# Fitting a minibinder to a Legionella DUF3757 protein

Exposed loops pose an awkward chemical problem. Their greasy side chains favor burial, but covering them also takes water away from nearby amides and backbone groups, which then need new hydrogen-bond partners. This site on a DUF3757 domain-containing protein from Legionella is mostly loop, with aromatic, aliphatic and polar residues side by side.

Target sequence: MNNWRLVPGLFFIIFSTFVQAKLYTLACPKQINRTEHINNSQDNWETLPDIPNNFLNGVSFYSGHPKKGVSLRPNSIKKNMAKWTFSGKETIYIVCEYNQTGIKLAQPLAKKTSQCTVDYNPYLKTNDGFLPEKIQCTN

Starting 67-residue minibinder: MVLSKEEIEDFLNEEEKKRPPLTEEVKEEILKIAYERLEAGQAVTAEVDDDGIAYLVVANSEILLSQ

A model of the two together, with the target as the first chain:
């Protein structure tokens, strides 16, 4: 005859942590507007007004801050899309470039961003390639 | 070669015959971008690649001369 065998139930609560890659989008401003001045007088010369519109010309990614960082080549290039993959060692910066100016806009990507893609317009070019339209990243 | 508004429209109409058809939505978006550049006083030019595919160049370094 068996007596009851009470083994305290070892209740395993398995905490499954799912690390999900999340797709997020970025947008470079389509244009910036600026004015220019000559800081030193130019006697006998008339300053003609400039066109204030500077339109998006290109997108690049840098390992580290752009002033000290290294511009990254895309890991793959297809007809209308380029892809960057990142090692995760340094903060990656996106840099938006504009025509007819040296001014660039830069910001760090979200932490743990592993890749970005840029989709280009198949009909419209810039001086640097095709016109960027959509930027998607995964973290 | 600097293109007028009419030449840009003609360009897109000719190019859609050579490639998969543009949807009207895509064509309108391309025209909007090109017209924004012309309205800002910037040039829109055309390029042909080594395969004979023609493109509009919209973030151009050239400035339209008004005179």

At the outset, the binder's second strand pairs with the backbone of target Y123 and K125, while its second helix lies across target F55, Y123 and L124. Each variant is compared with the parent sequence, meaning the best design up to that point. All structures and binding effects here are computed rather than measured, so they may be mistaken.

## P20A + I30K

With P20A + I30K in place, the target is predicted to be engaged worse than by the parent sequence. Binder P20 sits in a loop with no steady contact, whereas I30, on the second helix, rests against target Y123 and L124. No reliable pose emerges, but a charged lysine plausibly suits that greasy patch poorly.

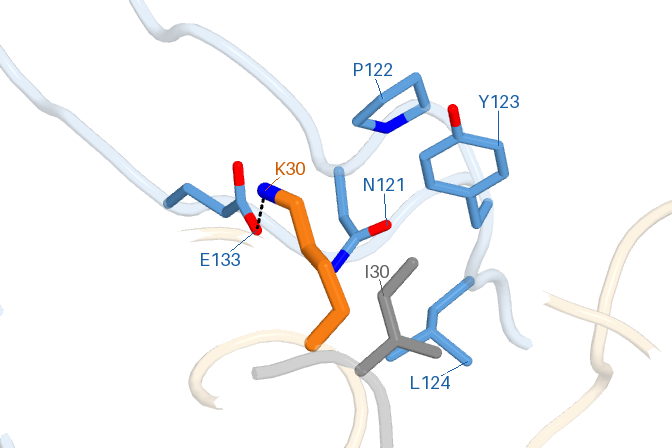
I30K near target Y123 and L124, with the old side chain gray, the new one orange and target residues blue. Dashes in these pictures mark polar contacts in a single prediction; the text goes by what most predictions agree on, which may be fewer bonds.

## R19H + I53E

The R19H + I53E variant's computed affinity is higher, and it becomes the parent sequence. Binder loop residue R19 lies against target Y123 and hydrogen-bonds to the backbone of target P122; histidine keeps neither interaction. Binder position 53, on the second strand, has no steady contact before or after. The contacts do not explain this gain.

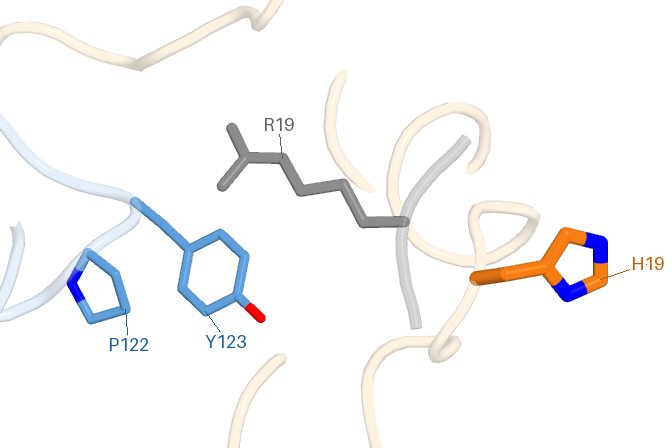
R19H beside target P122 and Y123.

## Q42L + A59D

After Q42L + A59D, the binder is expected to bind about as before, so the parent sequence stays. In a binder loop, leucine trades Q42's hydrogen bonds to target N53 and N99 for contact with target I51, still touching target F55. On the second strand, aspartate keeps A59's contact with target N99 but loses N57 and T126. Gains and losses may cancel.

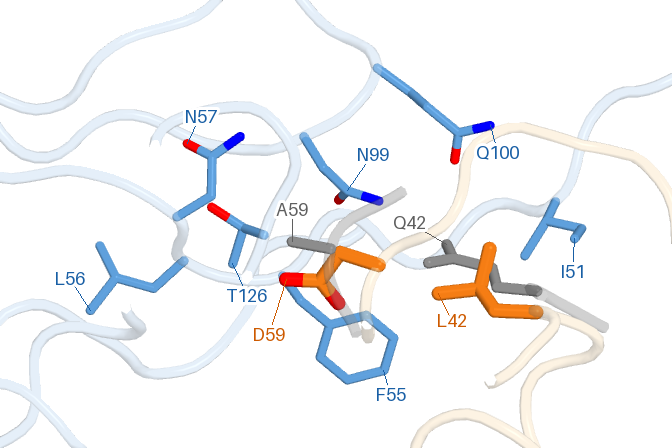
Q42L and A59D among target I51, F55, N57, N99 and T126.

## R37V + L56H

The sequence containing R37V + L56H binds far more loosely in the prediction. Binder R37 reaches from the second helix to target F55, and binder L56 lies against target L124 while its backbone pairs with target Y123 and K125. The new pose is uncertain; a shorter reach at 37 and a more polar group at 56 could both hurt.

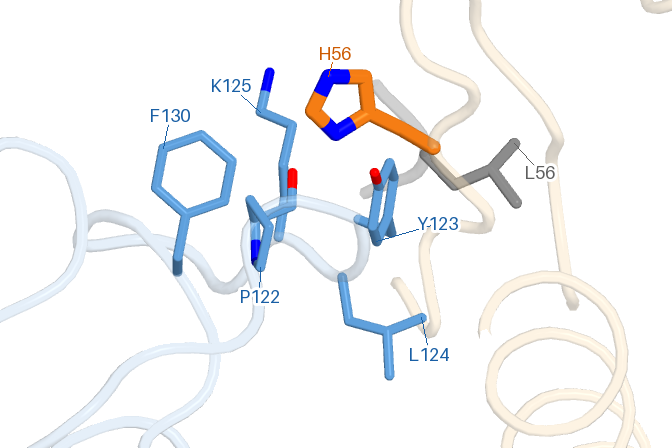
L56H near target Y123, L124 and K125.

## L22Y + S61T

With L22Y + S61T, modelled engagement is worse. Binder loop position 22 meets target Y123 as either residue, and position 61, on the third helix, only grazes target Q100 and N127 either way. Elsewhere, binder V58 loses target L124 and binder A59 loses target N99, suggesting a less snug strand.

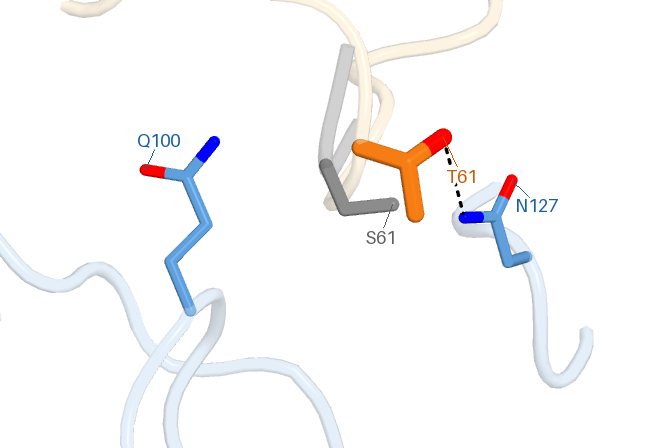
S61T next to target Q100 and N127.

## G41P + L56V

Predicted affinity for G41P + L56V is much lower, and the binder's placement is unresolved. Binder G41 just brushes target I51, but proline would restrict the shape of its loop. Valine at binder position 56 remains hydrophobic yet may be too short to cover target L124 as leucine does.

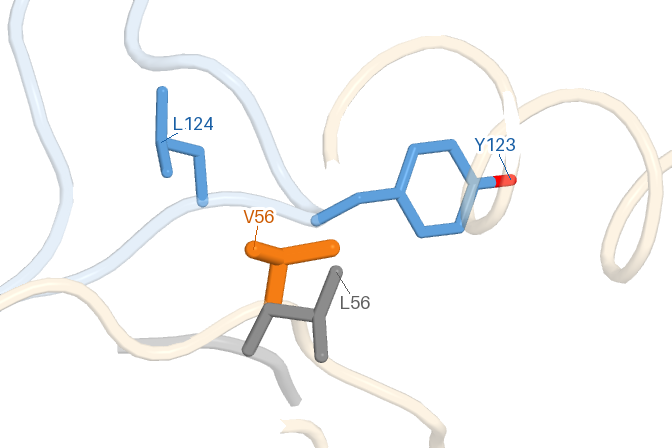
L56V beside target Y123 and L124.

## R37L + Y55L

After R37L + Y55L, the binder is predicted to bind much more loosely. Binder Y55, on the second strand, nestles among target P122, Y123, K125 and F130, while binder R37 covers target F55. With no dependable pose, we can only infer that leucines are poor substitutes for a broad ring, a long polar arm, or both.

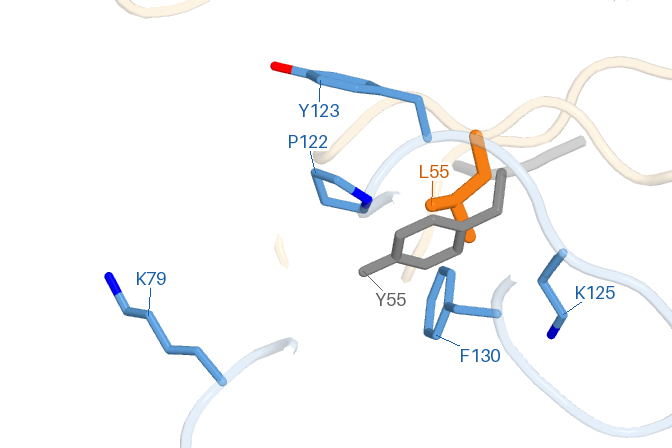
Y55L among target P122, Y123, K125 and F130.

## E36L + Y55E

The sequence containing E36L + Y55E has a far weaker computed grip, with no settled binding position. Binder E36, on the second helix, only skims target F55. Glutamate at binder position 55 could pair with target K125, but it removes the ring that meets target Y123 and F130, which may cost more.

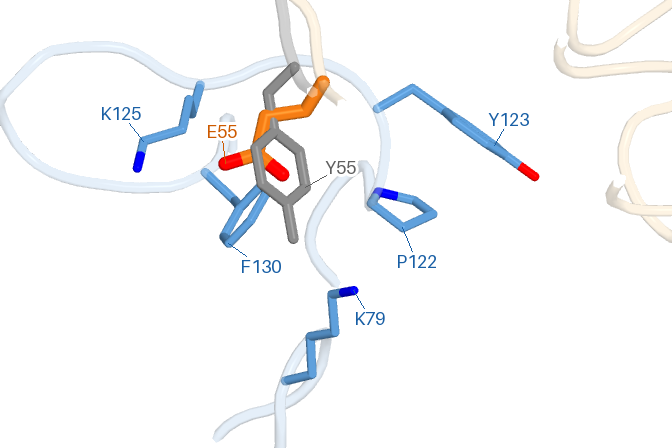
Y55E near target K79, Y123, K125 and F130.

## L56I + A59L

With L56I + A59L, the target is expected to be engaged worse, and the pose is again uncertain. Isoleucine branches closer to the backbone than leucine, which may spoil binder position 56's fit against target L124. Leucine could also crowd the space where binder A59 meets target N57, N99 and T126.

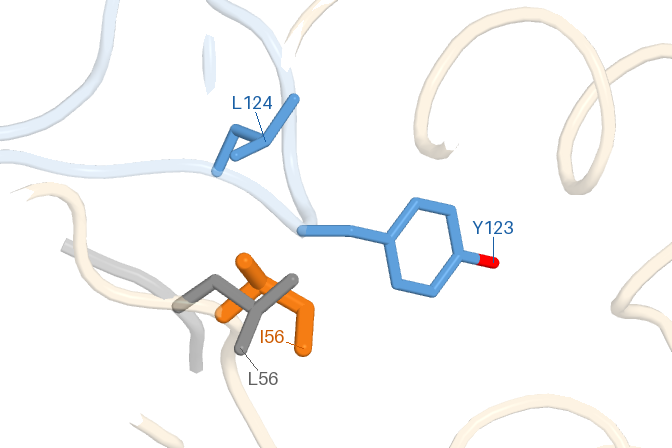
L56I next to target Y123 and L124.

## P21E + V58I

Modelled affinity for P21E + V58I is higher, and both mutations carry forward. Binder loop position 21 goes from no steady contact to brushing target Y123. On the second strand, I58 keeps the backbone pairing with target K125 but loses V58's contact with target L124. Binder R37 gains a hydrogen bond to the target L56 backbone, so a subtle reseating may help, although several other contacts disappear.

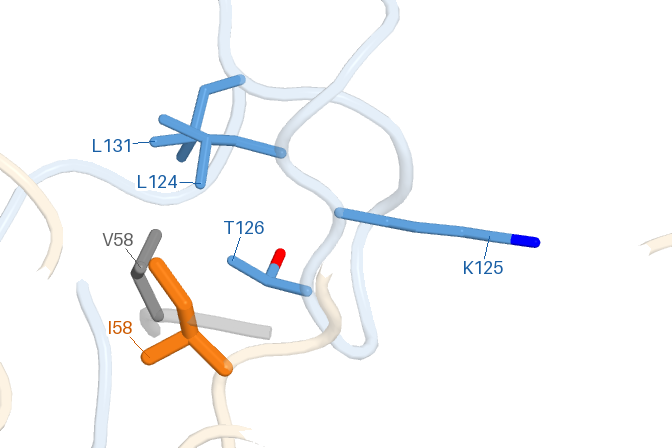
V58I near target L124, K125, T126 and L131.

## Y55F + V57Q

After Y55F + V57Q, predicted binding is far looser, with no trustworthy pose. Phenylalanine keeps the ring that binder Y55 sets against target Y123, K125 and F130, dropping only the hydroxyl. Binder V57 hardly touches target K125, but valine favors strands more than glutamine does. Either change could be responsible.

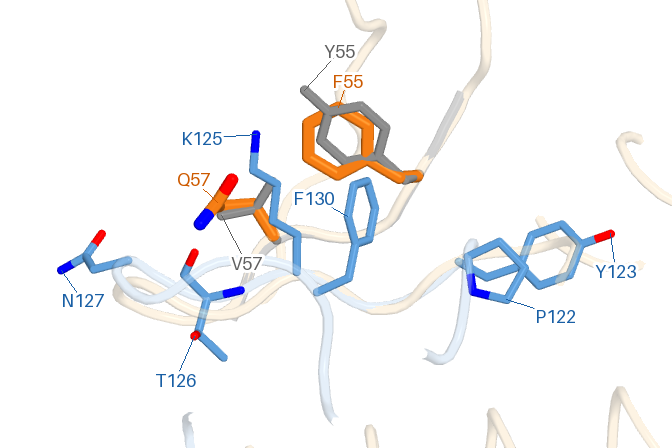
Y55F and V57Q, laid onto the parent sequence's pose, near target Y123, K125 and F130.

## E21F + A40G

The sequence containing E21F + A40G is computed to bind more loosely. Binder position 21 loses its light touch on target Y123. On the second helix, glycine gives up A40's contact with target F55, gaining a backbone hydrogen bond to target N53. That may not repay the lost methyl group and a more flexible helix.

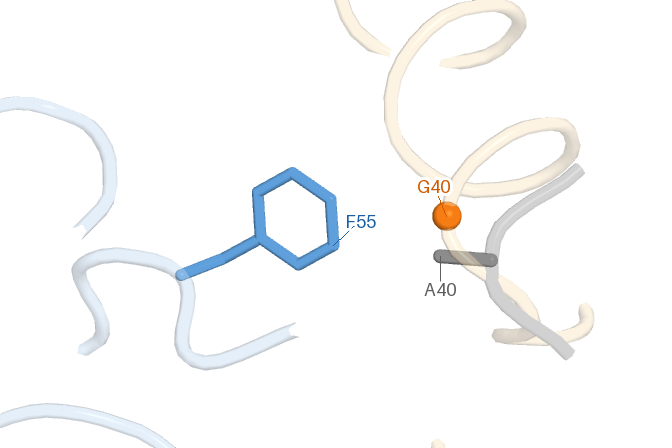
A40G beside target F55.

## I30V + R37N

With I30V + R37N, predicted engagement is far worse, and no clear pose forms. In the parent sequence, binder R37 lies on target F55 and hydrogen-bonds to target N57 and the target L56 backbone. Asparagine is polar but probably too short to do all this. Valine also trims binder I30 where it meets target Y123 and L124.

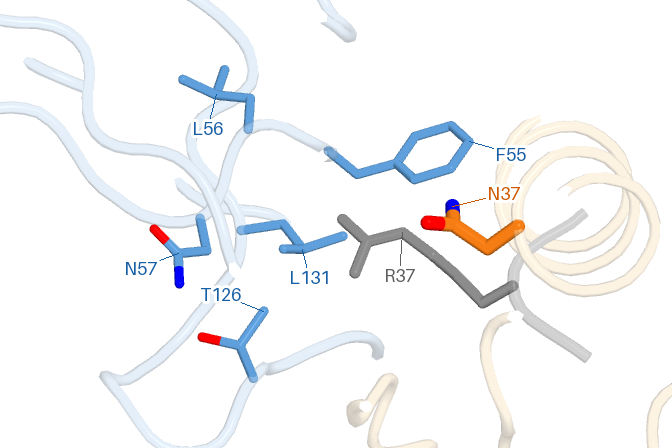
R37N near target F55, L56 and N57.

## I33V + Y55E

The I33V + Y55E variant's expected affinity is lower. Binder position 33, on the second helix, still touches target L124. Glutamate at binder position 55 forms a salt bridge with target K125 and retains contact with target F130, but loses target Y123. The charge pair seemingly cannot make up for the missing ring, though the smaller valine may contribute.

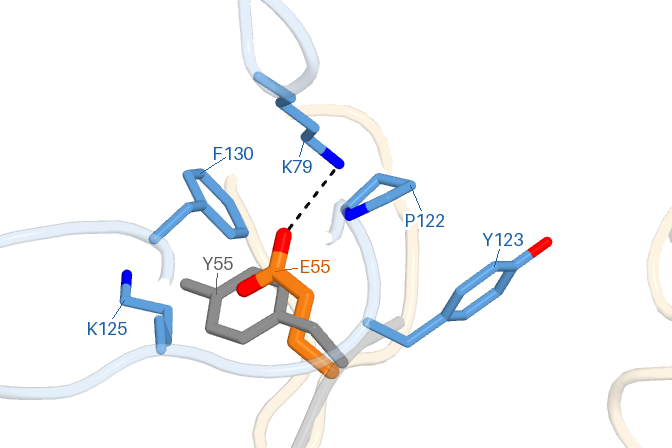
Y55E among target Y123, K125 and F130.

## I30V + R37A

After I30V + R37A, the binder is predicted to bind far more loosely, in a shifted pose. Binder V30 still meets target Y123 and L124, and binder A37 still touches target F55, but the hydrogen bonds to target L56 and N57 vanish. This points toward arginine's polar tip, without clearing I30V.

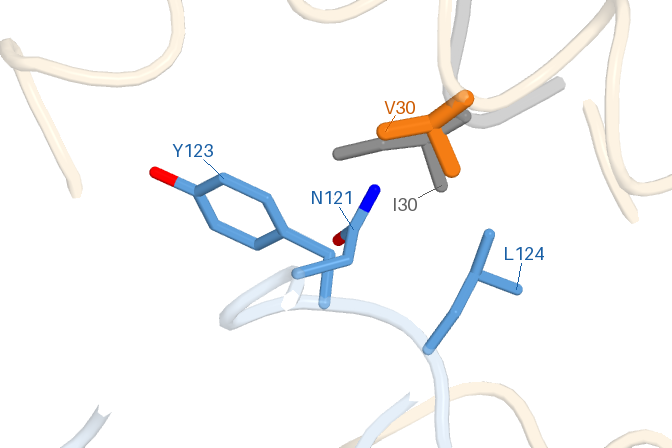
I30V beside target Y123 and L124.

## R37F + I58R

The sequence containing R37F + I58R binds more loosely in the model. Binder F37 lies against target F55 and L124 but cannot supply arginine's hydrogen bonds. Binder R58 takes them over, reaching target N57 and the target L56 backbone while staying paired with target K125. This may explain why the drop is smaller than with the other replacements of R37. Binder I30, meanwhile, loses target L124.

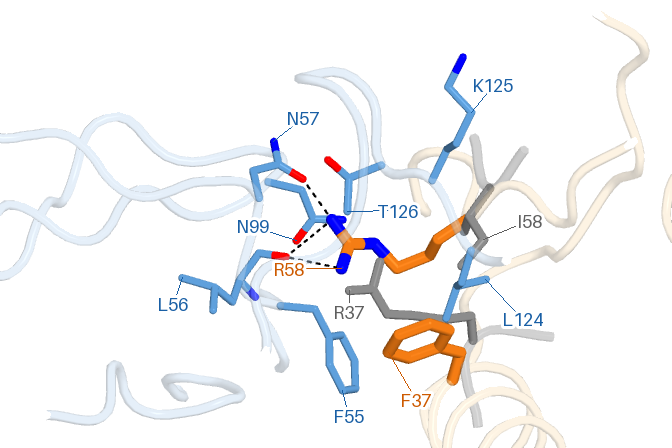
R37F and I58R near target F55, L56, N57 and L124.

## Q42R + I58H

With Q42R + I58H, computed engagement is far worse. Binder Q42 only skirts target F55 and N99, whereas arginine adds a salt bridge to target D50 and hydrogen bonds to target N53 and Q100. Binder H58 stays paired with target K125, but binder R37 loses its bond to the target L56 backbone. The contacts hardly explain so large a drop; burying polar groups may carry a cost.

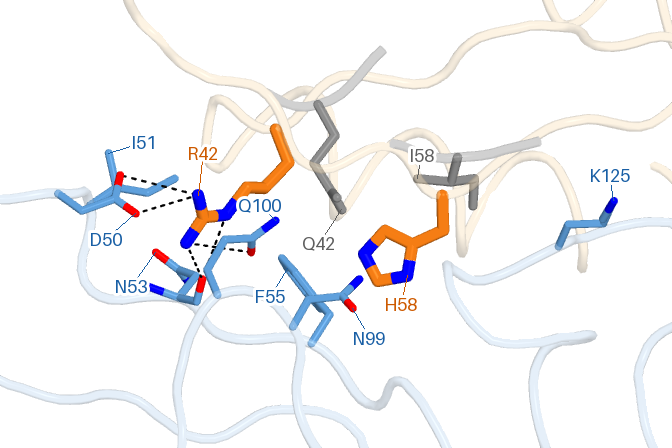
Q42R and I58H near target D50, N53, F55, Q100 and K125.

## Q42L + I58V

Predicted affinity for Q42L + I58V is about the same, leaving the parent sequence in place. Binder L42 again settles against target I51 and F55, and V58 keeps the backbone pairing with target K125. Binder R37 loses its bond to target L56 here too, so that loss alone need not be costly. New contacts from binder I33 to target L131, and binder A59 to target T126 and N127, may compensate.

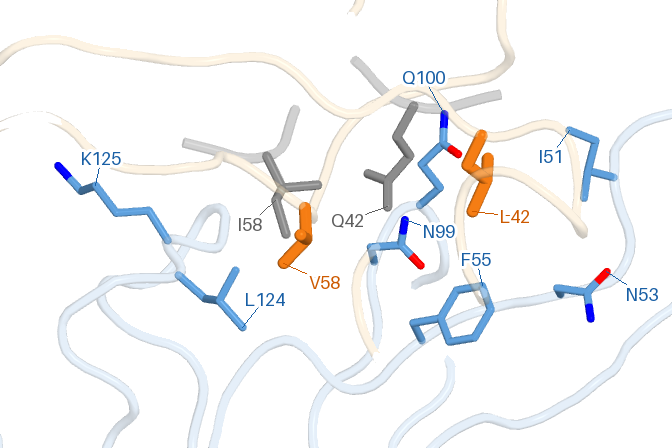
Q42L and I58V near target I51, F55, L124 and K125.

## I33M + V48K

After I33M + V48K, the binder is expected to bind tighter, and both mutations are kept. Binder M33 contacts target L124 as isoleucine does, perhaps fitting better through its flexibility. Binder position 48, on the first strand, has no steady contact either way. Binder Q42 gains a hydrogen bond to target N99, but neither mutation can be credited alone.

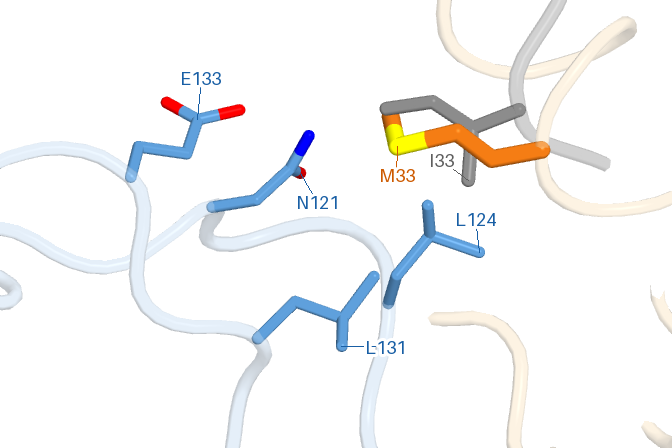
I33M near target L124 and L131.

## What this target wants

The best design carries R19H + P21E + I33M + V48K + I53E + V58I. It is predicted to bind far better than the start, with a confidently modelled interface.

Final sequence: MVLSKEEIEDFLNEEEKKHPELTEEVKEEILKMAYERLEAGQAVTAEKDDDGEAYLVIANSEILLSQ

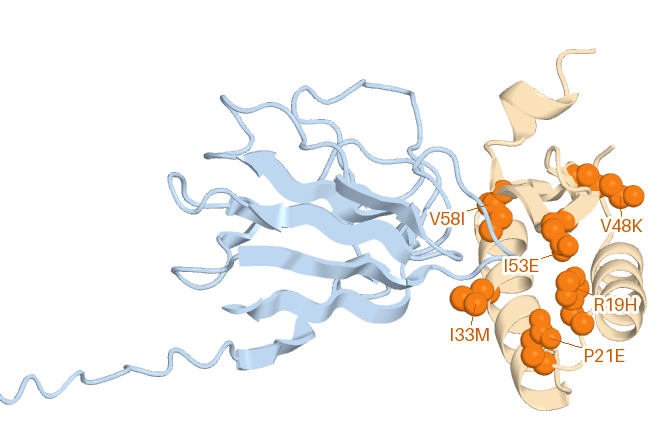
The final complex, with the target pale blue, the binder pale orange and side chains that differ from the start as orange spheres.

The predictions favor a binder strand whose positions 56 and 58 pair with the backbone of target Y123 and K125. They favor leucine at binder position 56, against target L124, and tyrosine at 55, against target Y123, K125 and F130. Binder position 58 accepts valine or isoleucine.

Around that strand, binder L22, I30 and M33 give target Y123 and L124 hydrophobic cover. Binder R37 suits the mixed patch nearby, laying its long side chain on target F55 and hydrogen-bonding to target L56 and N57. Binder E36 and A40 also meet target F55, while position 42 tolerates glutamine or leucine.

The models argue against replacing binder R37, Y55 or L56, shrinking or charging I30, and putting bulky polar residues at 58. Because mutations come in pairs, these are inferences. New salt bridges do not guarantee better predicted binding, and every improvement leaves those anchor residues unchanged.